# Fitting a nanobody to a Luteimonas monooxygenase

One site on the antibiotic biosynthesis monooxygenase from Luteimonas poses a mixed chemical problem. Its helices carry arginines among nonpolar side chains, while a neighboring strand offers backbone hydrogen bonds, an aromatic ring and both kinds of charge. A binder must cover the greasy parts without leaving polar groups stranded.

Target sequence: MPTSHADARYGLTGTMRATPGNRDAVVALLLRDVAELKPAGCHLYVVGLDPEDADLIRVTEVWDSRQAHRDSLQLPSVRAAIAEAMPMLTGEFTRTEFSAVGGLGLPE

Starting nanobody: QVQLQESGGGLVQAGGSLRLSCAASGNFTDDDLFGWYRQAPGKEREFVAGILLDFTFYADSVKGRFTISRDNAKNTVYLQMNSLKPEDTAVYYCAAYHEDSSGEYWGQGTQVTVSS

Predicted complex (target, then binder):
């Protein structure tokens, strides 16, 4: 993998917990309109299901920058997804930032 | 370390109004998510309202009656509750998701009782 001499990209990984019975509905909202994320500066957007906890959703993202991620929260599609999902979430969230220095499937 | 303290609860007649406050300690920014949740006796805690940046969002049951807002200078989030119904009776909790933490912070809650 080539090393970048430029800035590493902004990585974000976390979890959210759906209220019982709502995990699939929340996942559908998270995957709606995802094509709009690429022109906003997103390079990776993975939504996963925890194999042991039926309510837990895992999300991992890579963006051009922290600012690109912050700007994406202004997109009408992102705001709509948040507004529709939040009533189906318990309020339990985790979040970890990282510097994405490269990876298979990420641009050089 | 982050701490949240709710205040402003009380007893009010149906149709009345209350304003809840959530005072936060620590350094919060506008990209920290704040939310109000409530729990009535014998029920699961449910989402009420949230604020992230300049974006506010609400549970359907309170939309048009409740307004969430933030005063960054006071590090405080508010919930203005109008046209209150007996069904709004609950303990109201403030939650925050600070960027420096790996999880959420919750206040101790404030009781709202709406009499018919």
């Amino acid at each position: 993998m080539p090393t970048s001499h430029a800035d590493a990209r902004y990585g974000l990984t976390g979890t959210m917990r759906a209220t019982p019975g709502n995990r699939d509905a929340v996942v559908a909202l998270l995957l709606r309109d995802v094509a709009e994320l690429k022109p906003a500066g997103c390079h990776l957007y993975v939504v996963g299901l925890d194999p042991e906890d039926a309510d837990l959703i895992r999300v991992t993202e890579v963006w051009d920058s922290r600012q690109a991620h912050r700007d994406s929260l202004q997109l009408p599609s992102v705001r709509a997804a948040i507004a529709e999902a939040m009533p189906m979430l318990t309020g339990e969230f985790t979040r970890t930032e990282f510097s994405a220095v490269g990876g298979l499937g990420l641009p050089e | 370390q982050v701490q949240l303290q709710e205040s402003g609860g009380g007893l009010v007649q149906a149709g009345g109004s209350l304003r809840l406050s959530c005072a936060a300690s620590g350094n919060f920014t506008d990209d920290d998510l704040f939310g109000w949740y409530r729990q009535a006796p014998g029920k699961e805690r449910e989402f009420v309202a949230g604020i992230l940046l300049d974006f506010t969002f609400y549970a359907d049951s309170v939309k048009g009656r409740f307004t969430i807002s933030r005063d960054n200078a006071k590090n405080t989030v508010y919930l203005q509750m109008n046209s209150l119904k007996p069904e709004d009776t609950a303990v109201y909790y403030c939650a925050a998701y600070h960027e420096d933490s790996s999880g959420e912070y919750w206040g101790q809650g404030t009781q709202v009782t709406v009499s018919s």

All structures and outcomes here are computed, not measured. Residues are numbered sequentially along each chain, without an antibody numbering scheme.

The nanobody's CDR1 lies near the target's Arg70 and Met86, CDR2 faces the helical stretch from Leu73 to Ala83, and CDR3 meets the strand around Phe93. Each design edits the nanobody and is compared with the working design, the best one so far.

## The strand edge and the helical face

With Asp54Gly + Glu104Asn, the binder is predicted to hold the target more firmly. In CDR3, Glu104 sits close to the target's Glu92, a like charge. Neutral Asn104 keeps the backbone hydrogen bond to the target's Phe93 and adds one to Gly91, while the binder's Tyr97 gains backbone bonds farther along the strand. Relief from repulsion may outweigh the salt bridge that Gly54 gives up with the target's Arg79, though neither edit is tested alone. Both are carried forward.

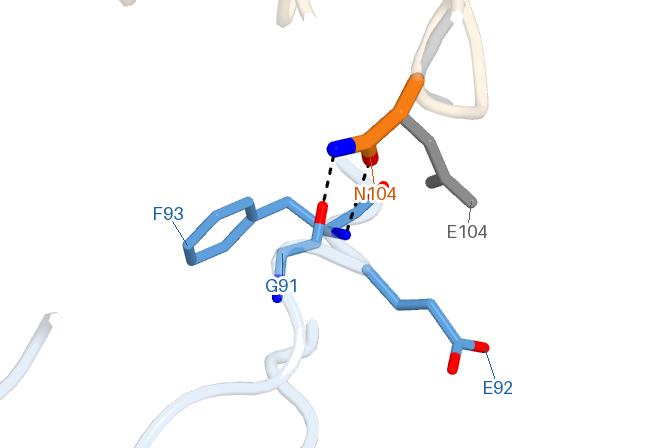
Glu104Asn beside the target's Gly91, Glu92 and Phe93, with the old side chain gray, the new one orange and target residues blue. Only one of the repeated predictions is pictured each time, with dashes for its possible hydrogen bonds; some don't hold up in repeat predictions, and the text doesn't count them.

Leu33Asn + Leu52Val + Leu53Val may render the binder less potent than the working design, according to the prediction. In CDR1, Asn33 loses leucine's packing against the target's Met86 and Phe93. In CDR2, Val52 gives up a marginal contact, and Val53 reaches the target's Leu73 but no longer Arg70. Lost nonpolar coverage is a plausible cause, and the edits are dropped.

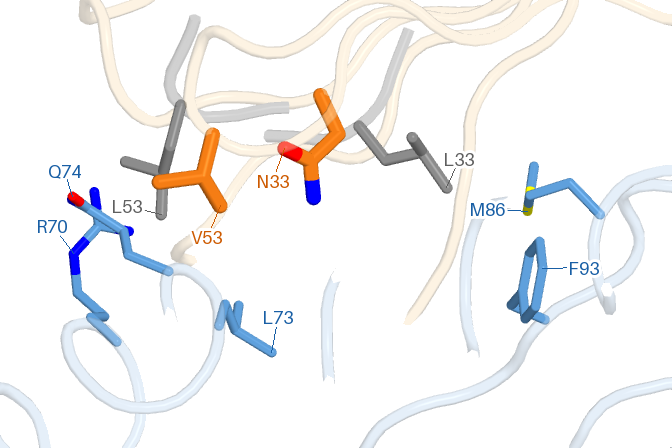
Leu53Val and Leu33Asn with the target's Arg70, Leu73, Met86 and Phe93.

For Leu53Ile + Phe55Ser, the computed result is a large regression. Leu53 rests on the target's Arg70 and Leu73, whereas isoleucine, which branches nearer the backbone, only grazes Gln74. Ser55 scarcely reaches the target's Arg79, where the ring used to lie. CDR2 seems to lose much of its grip on the helices, and neither edit is kept.

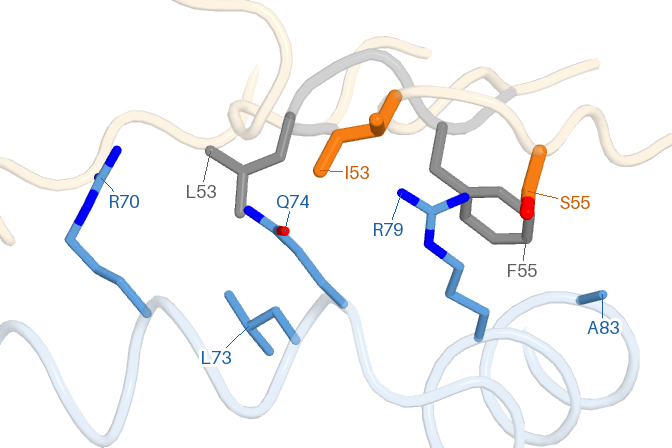
Leu53Ile and Phe55Ser near the target's Arg70, Leu73, Gln74 and Arg79.

With Ser101Ala + Ser102Ala + Asn104Leu, the modelled hold is less firm. Ala101 remains peripheral, and Ala102 gains a backbone hydrogen bond with the target's Arg95. Leu104 lies against the target's Gly91 and Phe93 but loses asparagine's hydrogen bonds to them. Exposed backbone probably prefers a polar partner here, and the working design stands.

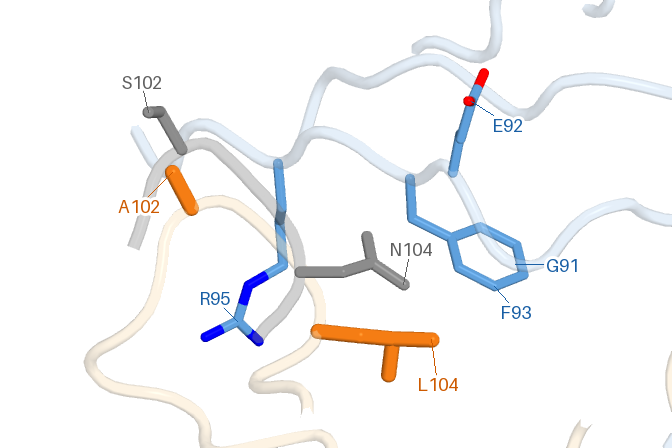
Asn104Leu and Ser102Ala along the target's Gly91, Glu92, Phe93 and Arg95.

## CDR2 and the surface around Ala83

Asp31Ser + Leu52Val + Phe57Ser is expected to make the binder far less potent. Ser31 trades salt bridges with the target's Arg66 and Arg70 for a hydrogen bond to Arg70, and Val52 again makes no lasting contact. Ser57 bonds to the backbone of the target's Ala83 but lets go of Ile82. Charge pairing and nonpolar contact shrink together, so the cause is unclear. The edits are discarded.

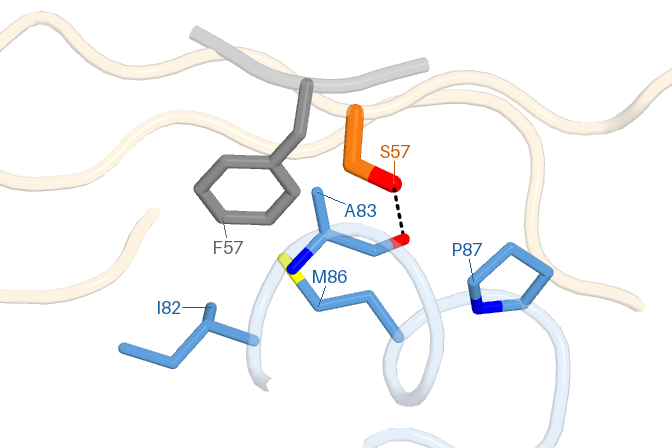
Phe57Ser beside the target's Ile82, Ala83 and Met86.

Phe55Asn + Phe57Tyr + Ser101Lys gives a predicted improvement. Asn55 stays against the target's Arg79 and adds a hydrogen bond to Gln74, as does the backbone of the binder's Leu53. Tyr57 keeps a ring on the target's Ile82 and Ala83, exchanging Met86 for Arg79. Lys101 finds no steady partner, so the contacts suggest that CDR2 supplies the gain. All three edits enter the working design.

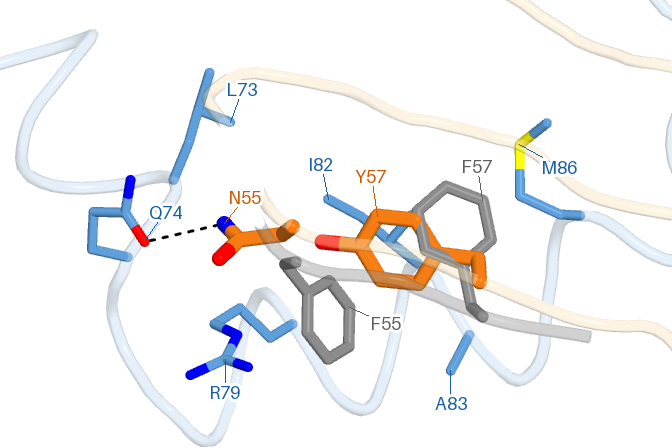
Phe57Tyr and Phe55Asn with the target's Gln74, Arg79, Ile82, Ala83 and Met86.

## Side chains around Phe93

With Leu52Ile + Tyr97Phe, the binder is predicted to hold the target about as firmly as before. Position 52 only brushes the target's Leu73 with either side chain. Phe97 covers the target's Phe93, Thr94 and Arg95 as tyrosine does, without the hydrogen bond to the Arg95 backbone. The hydroxyl therefore looks dispensable, but the working design is unchanged.

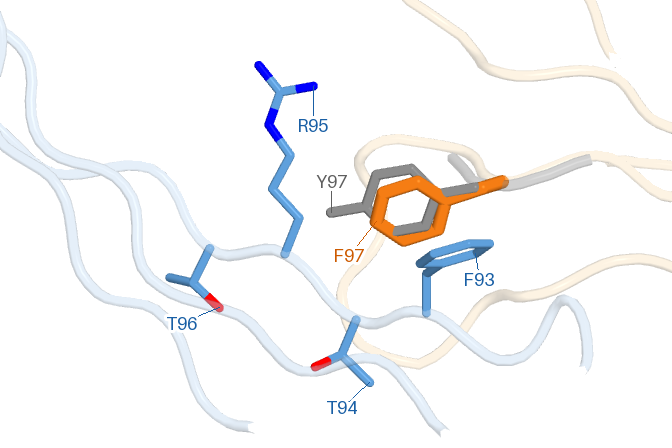
Tyr97Phe against the target's Phe93, Thr94 and Arg95.

Leu33Val + Tyr97His + Gly103Lys leaves predicted potency about level. Val33 falls short of the target's Met86 and Phe93, and Lys103 makes no stable contact. His97 still lies on the target's Phe93 and Thr94 and bonds to the Phe93 backbone. Evidently, losing contact at binder position 33 need not be costly, and a smaller ring can serve at 97. These edits are not retained.

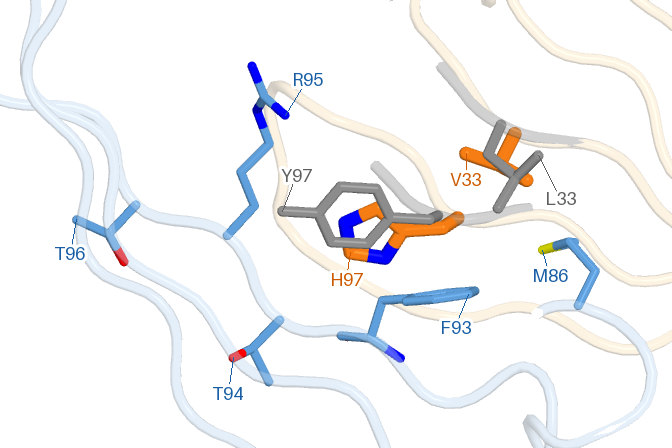
Tyr97His and Leu33Val near the target's Met86, Phe93, Thr94 and Arg95.

The calculation marks Asp31Glu + Leu33Thr + Tyr97Trp as a regression. Glu31 pairs with the target's Arg70 but not Arg66, and Thr33 loses the contacts with Met86 and Phe93. Trp97 settles on the target's Gly91 and Phe93, abandoning Thr94 and Arg95. The larger ring may fit this stretch poorly, and the design is set aside.

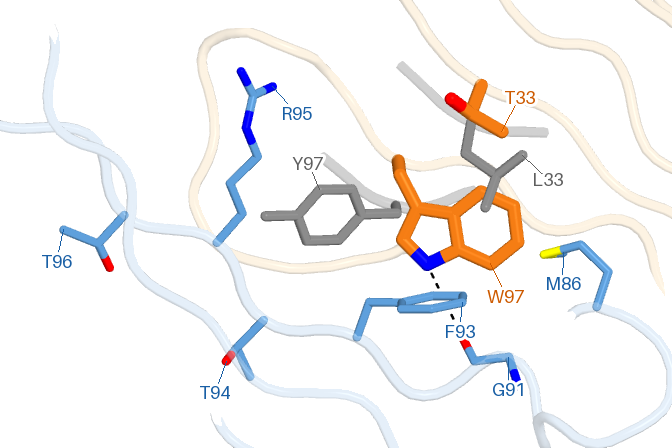
Tyr97Trp and Leu33Thr with the target's Met86, Gly91, Phe93, Thr94 and Arg95.

## The arginines and their neighbors

With Asp31Glu + Tyr57Glu + Tyr97Phe, the computed hold is far weaker. Phe97 keeps the ring's packing, while Glu31 again misses the target's Arg66. Glu57 leaves the target's Arg79 and Ile82 and sits against Ala83 and Met86. A charge on that nonpolar surface is a likely liability, particularly since Phe97 appears tolerated earlier. Nothing is carried forward.

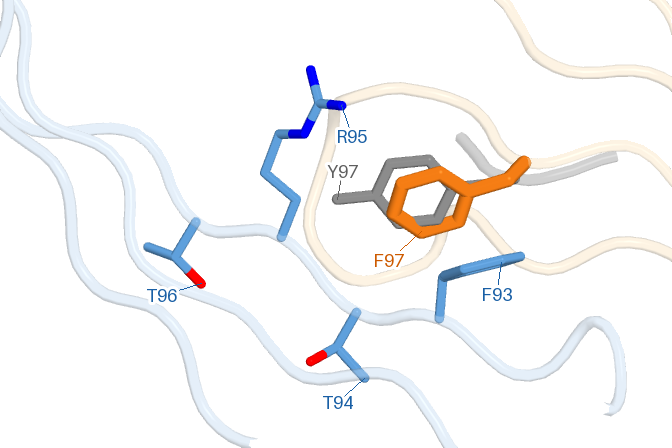
Tyr97Phe over the target's Phe93, Thr94 and Arg95.

Asn55Arg + Tyr57Ser + Asn104Met is predicted to render the binder much less potent. Arg55 loses the hydrogen bond to the target's Gln74 and lies along Arg79, Ala80 and Ala83. Ser57 touches only the target's Ala83, and Met104 loses the backbone bonds to Gly91 and Phe93. The whole nanobody also shifts, which makes individual effects hard to separate. The working design stays.

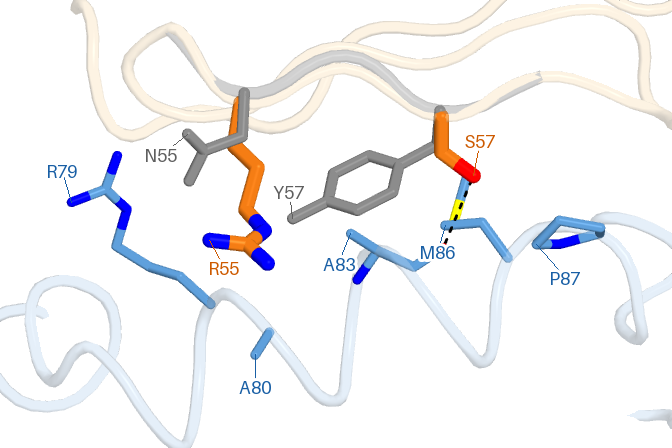
Tyr57Ser and Asn55Arg near the target's Arg79, Ala80 and Ala83, with the old binder laid onto the new pose.

Tyr57Trp + Glu99Arg + Asn104Ser is a large step back in predicted binding. Trp57 keeps the target's Ile82 and Ala83 but loses Arg79, while Ser104 preserves the backbone bonds to Gly91 and Phe93. Arg99 gives up a salt bridge with the target's Arg66 and brings positive charge close to Arg70. That repulsion may contribute, and none of the edits is adopted.

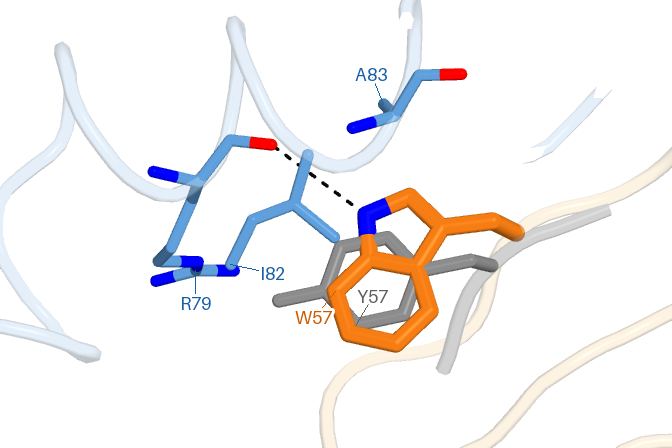
Tyr57Trp beside the target's Arg79, Ile82 and Ala83.

With Asp31Glu + Leu33Tyr + Tyr57Ala, the modelled hold is about the same. Glu31 pairs only with the target's Arg70, and Tyr33 keeps contact with Met86 and Phe93. Ala57 touches the target's Ala83 and Met86, while the binder's Leu53 and Asn55 move their hydrogen bonds from Gln74 to Arg79. This rearrangement may offset the missing ring, so an aromatic at 57 is not indispensable. The working design remains in place.

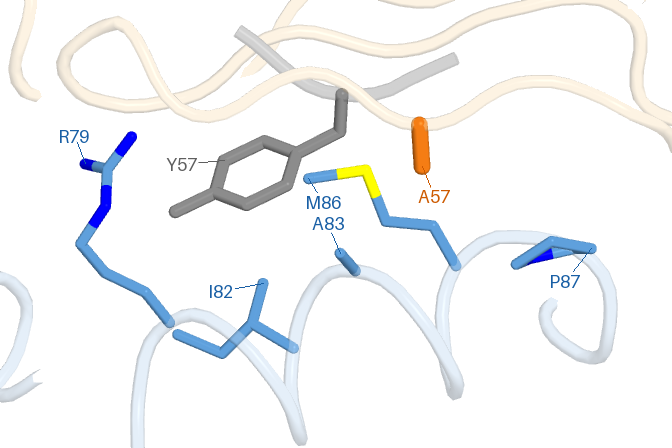
Tyr57Ala with the target's Arg79, Ile82, Ala83 and Met86.

## The strand from Gly91 to Glu97

Asp31Trp + Tyr97Trp + Asn104Arg is expected to lower potency. Trp31 leans on the target's Arg70 and Arg95 but cannot form aspartate's salt bridges. Trp97 again moves toward the target's Gly91. Arg104 pairs with the target's Glu92 at the expense of the backbone hydrogen bonds. The new salt bridge apparently does not repay these losses, and the edits are dropped.

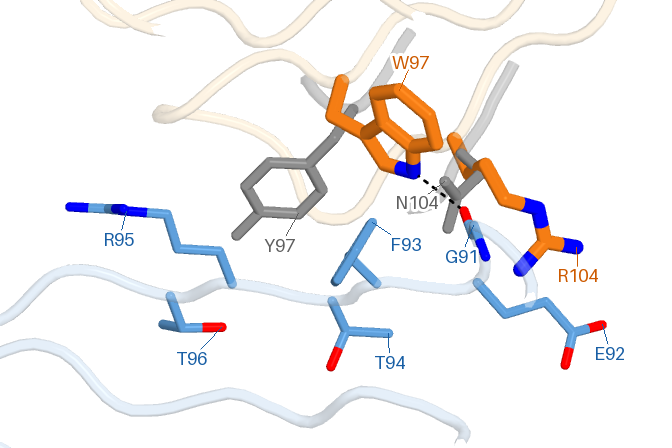
Tyr97Trp and Asn104Arg along the target's strand region from Gly91 to Arg95.

For Leu33Tyr + Tyr57Val + Tyr97Asn, the prediction is a large regression. Tyr33 again covers the target's Met86 and Phe93. Val57 loses the target's Arg79 and Ile82, and Asn97 bonds to the Phe93 backbone but leaves Thr94 and Arg95. Removing rings from both the helix and the strand may be too much at once. This design is also set aside.

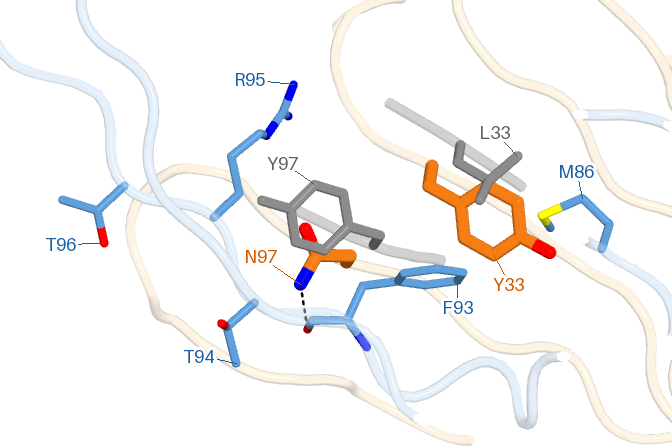
Tyr97Asn and Leu33Tyr near the target's Met86, Phe93, Thr94 and Arg95.

With Leu33Ile + Tyr97Phe + Glu99Ala, the binder is predicted to hold the target more firmly. Ile33 keeps the target's Phe93 but not Met86, and Phe97 preserves the ring's packing. Glu99 pairs with the target's Arg66 but also crowds the target's Glu97, whereas Ala99 simply rests on Arg95. The binder's Asp100 takes over the Arg66 salt bridge, although it too lies near Glu97. This rearranged charge pairing may help, but no edit is isolated. All three are kept.

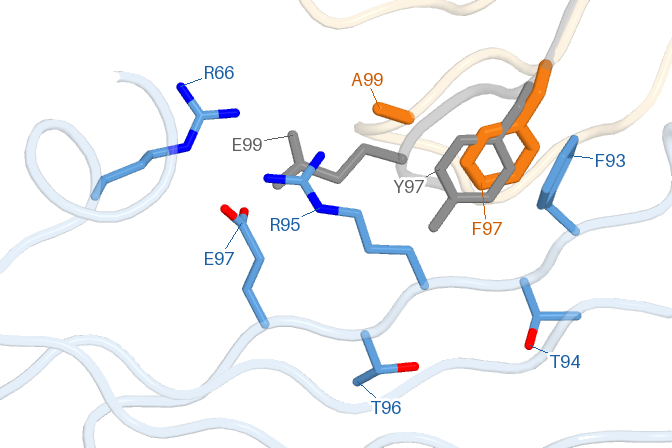
Tyr97Phe and Glu99Ala with the target's Arg66, Phe93, Thr94, Arg95 and Glu97.

## The assembled interface

This last design is the best overall, with a confidently modelled interface and far better predicted binding than the start. It carries Leu33Ile + Asp54Gly + Phe55Asn + Phe57Tyr + Tyr97Phe + Glu99Ala + Ser101Lys + Glu104Asn.

Final nanobody: QVQLQESGGGLVQAGGSLRLSCAASGNFTDDDIFGWYRQAPGKEREFVAGILLGNTYYADSVKGRFTISRDNAKNTVYLQMNSLKPEDTAVYYCAAFHADKSGNYWGQGTQVTVSS

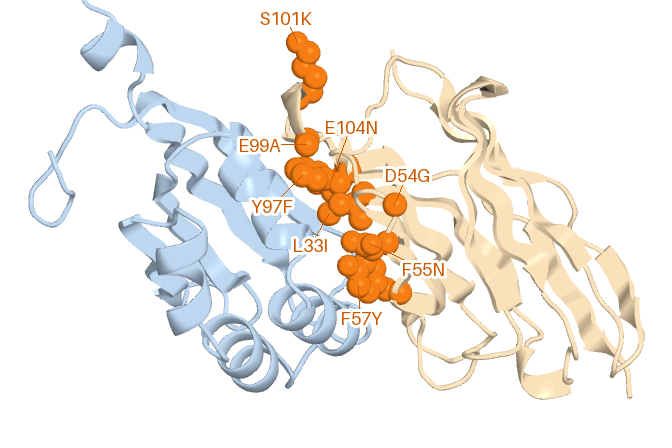
The final complex, with the target pale blue, the binder pale orange and side chains that differ from the start as orange spheres.

## What this target wants

On the helices, the predictions favor leucine at binder position 53 against the target's Arg70 and Leu73, asparagine at 55 reaching Gln74, and tyrosine at 57 across Arg79, Ile82 and Ala83, though alanine is tolerated there in one combination. Aspartates at binder positions 31 and 100 pair with the target's Arg66 and, respectively, Arg70 and Arg95.

Along the strand, they favor phenylalanine or tyrosine at 97 over the target's Phe93 to Arg95, alanine at 99, and neutral asparagine at 104 bonding to the backbone. Isoleucine or leucine at 33 meets the target's Phe93, while framework Tyr37 and Phe47 cover the target's Thr90, Met86 and Pro87.

The predictions argue against valine or isoleucine at 53, serine or arginine at 55, serine, valine, glutamate or tryptophan at 57, tryptophan or asparagine at 97, arginine at 99, and an acid or a long side chain at 104. Because every design combines edits, these preferences are inferences from the combinations tried.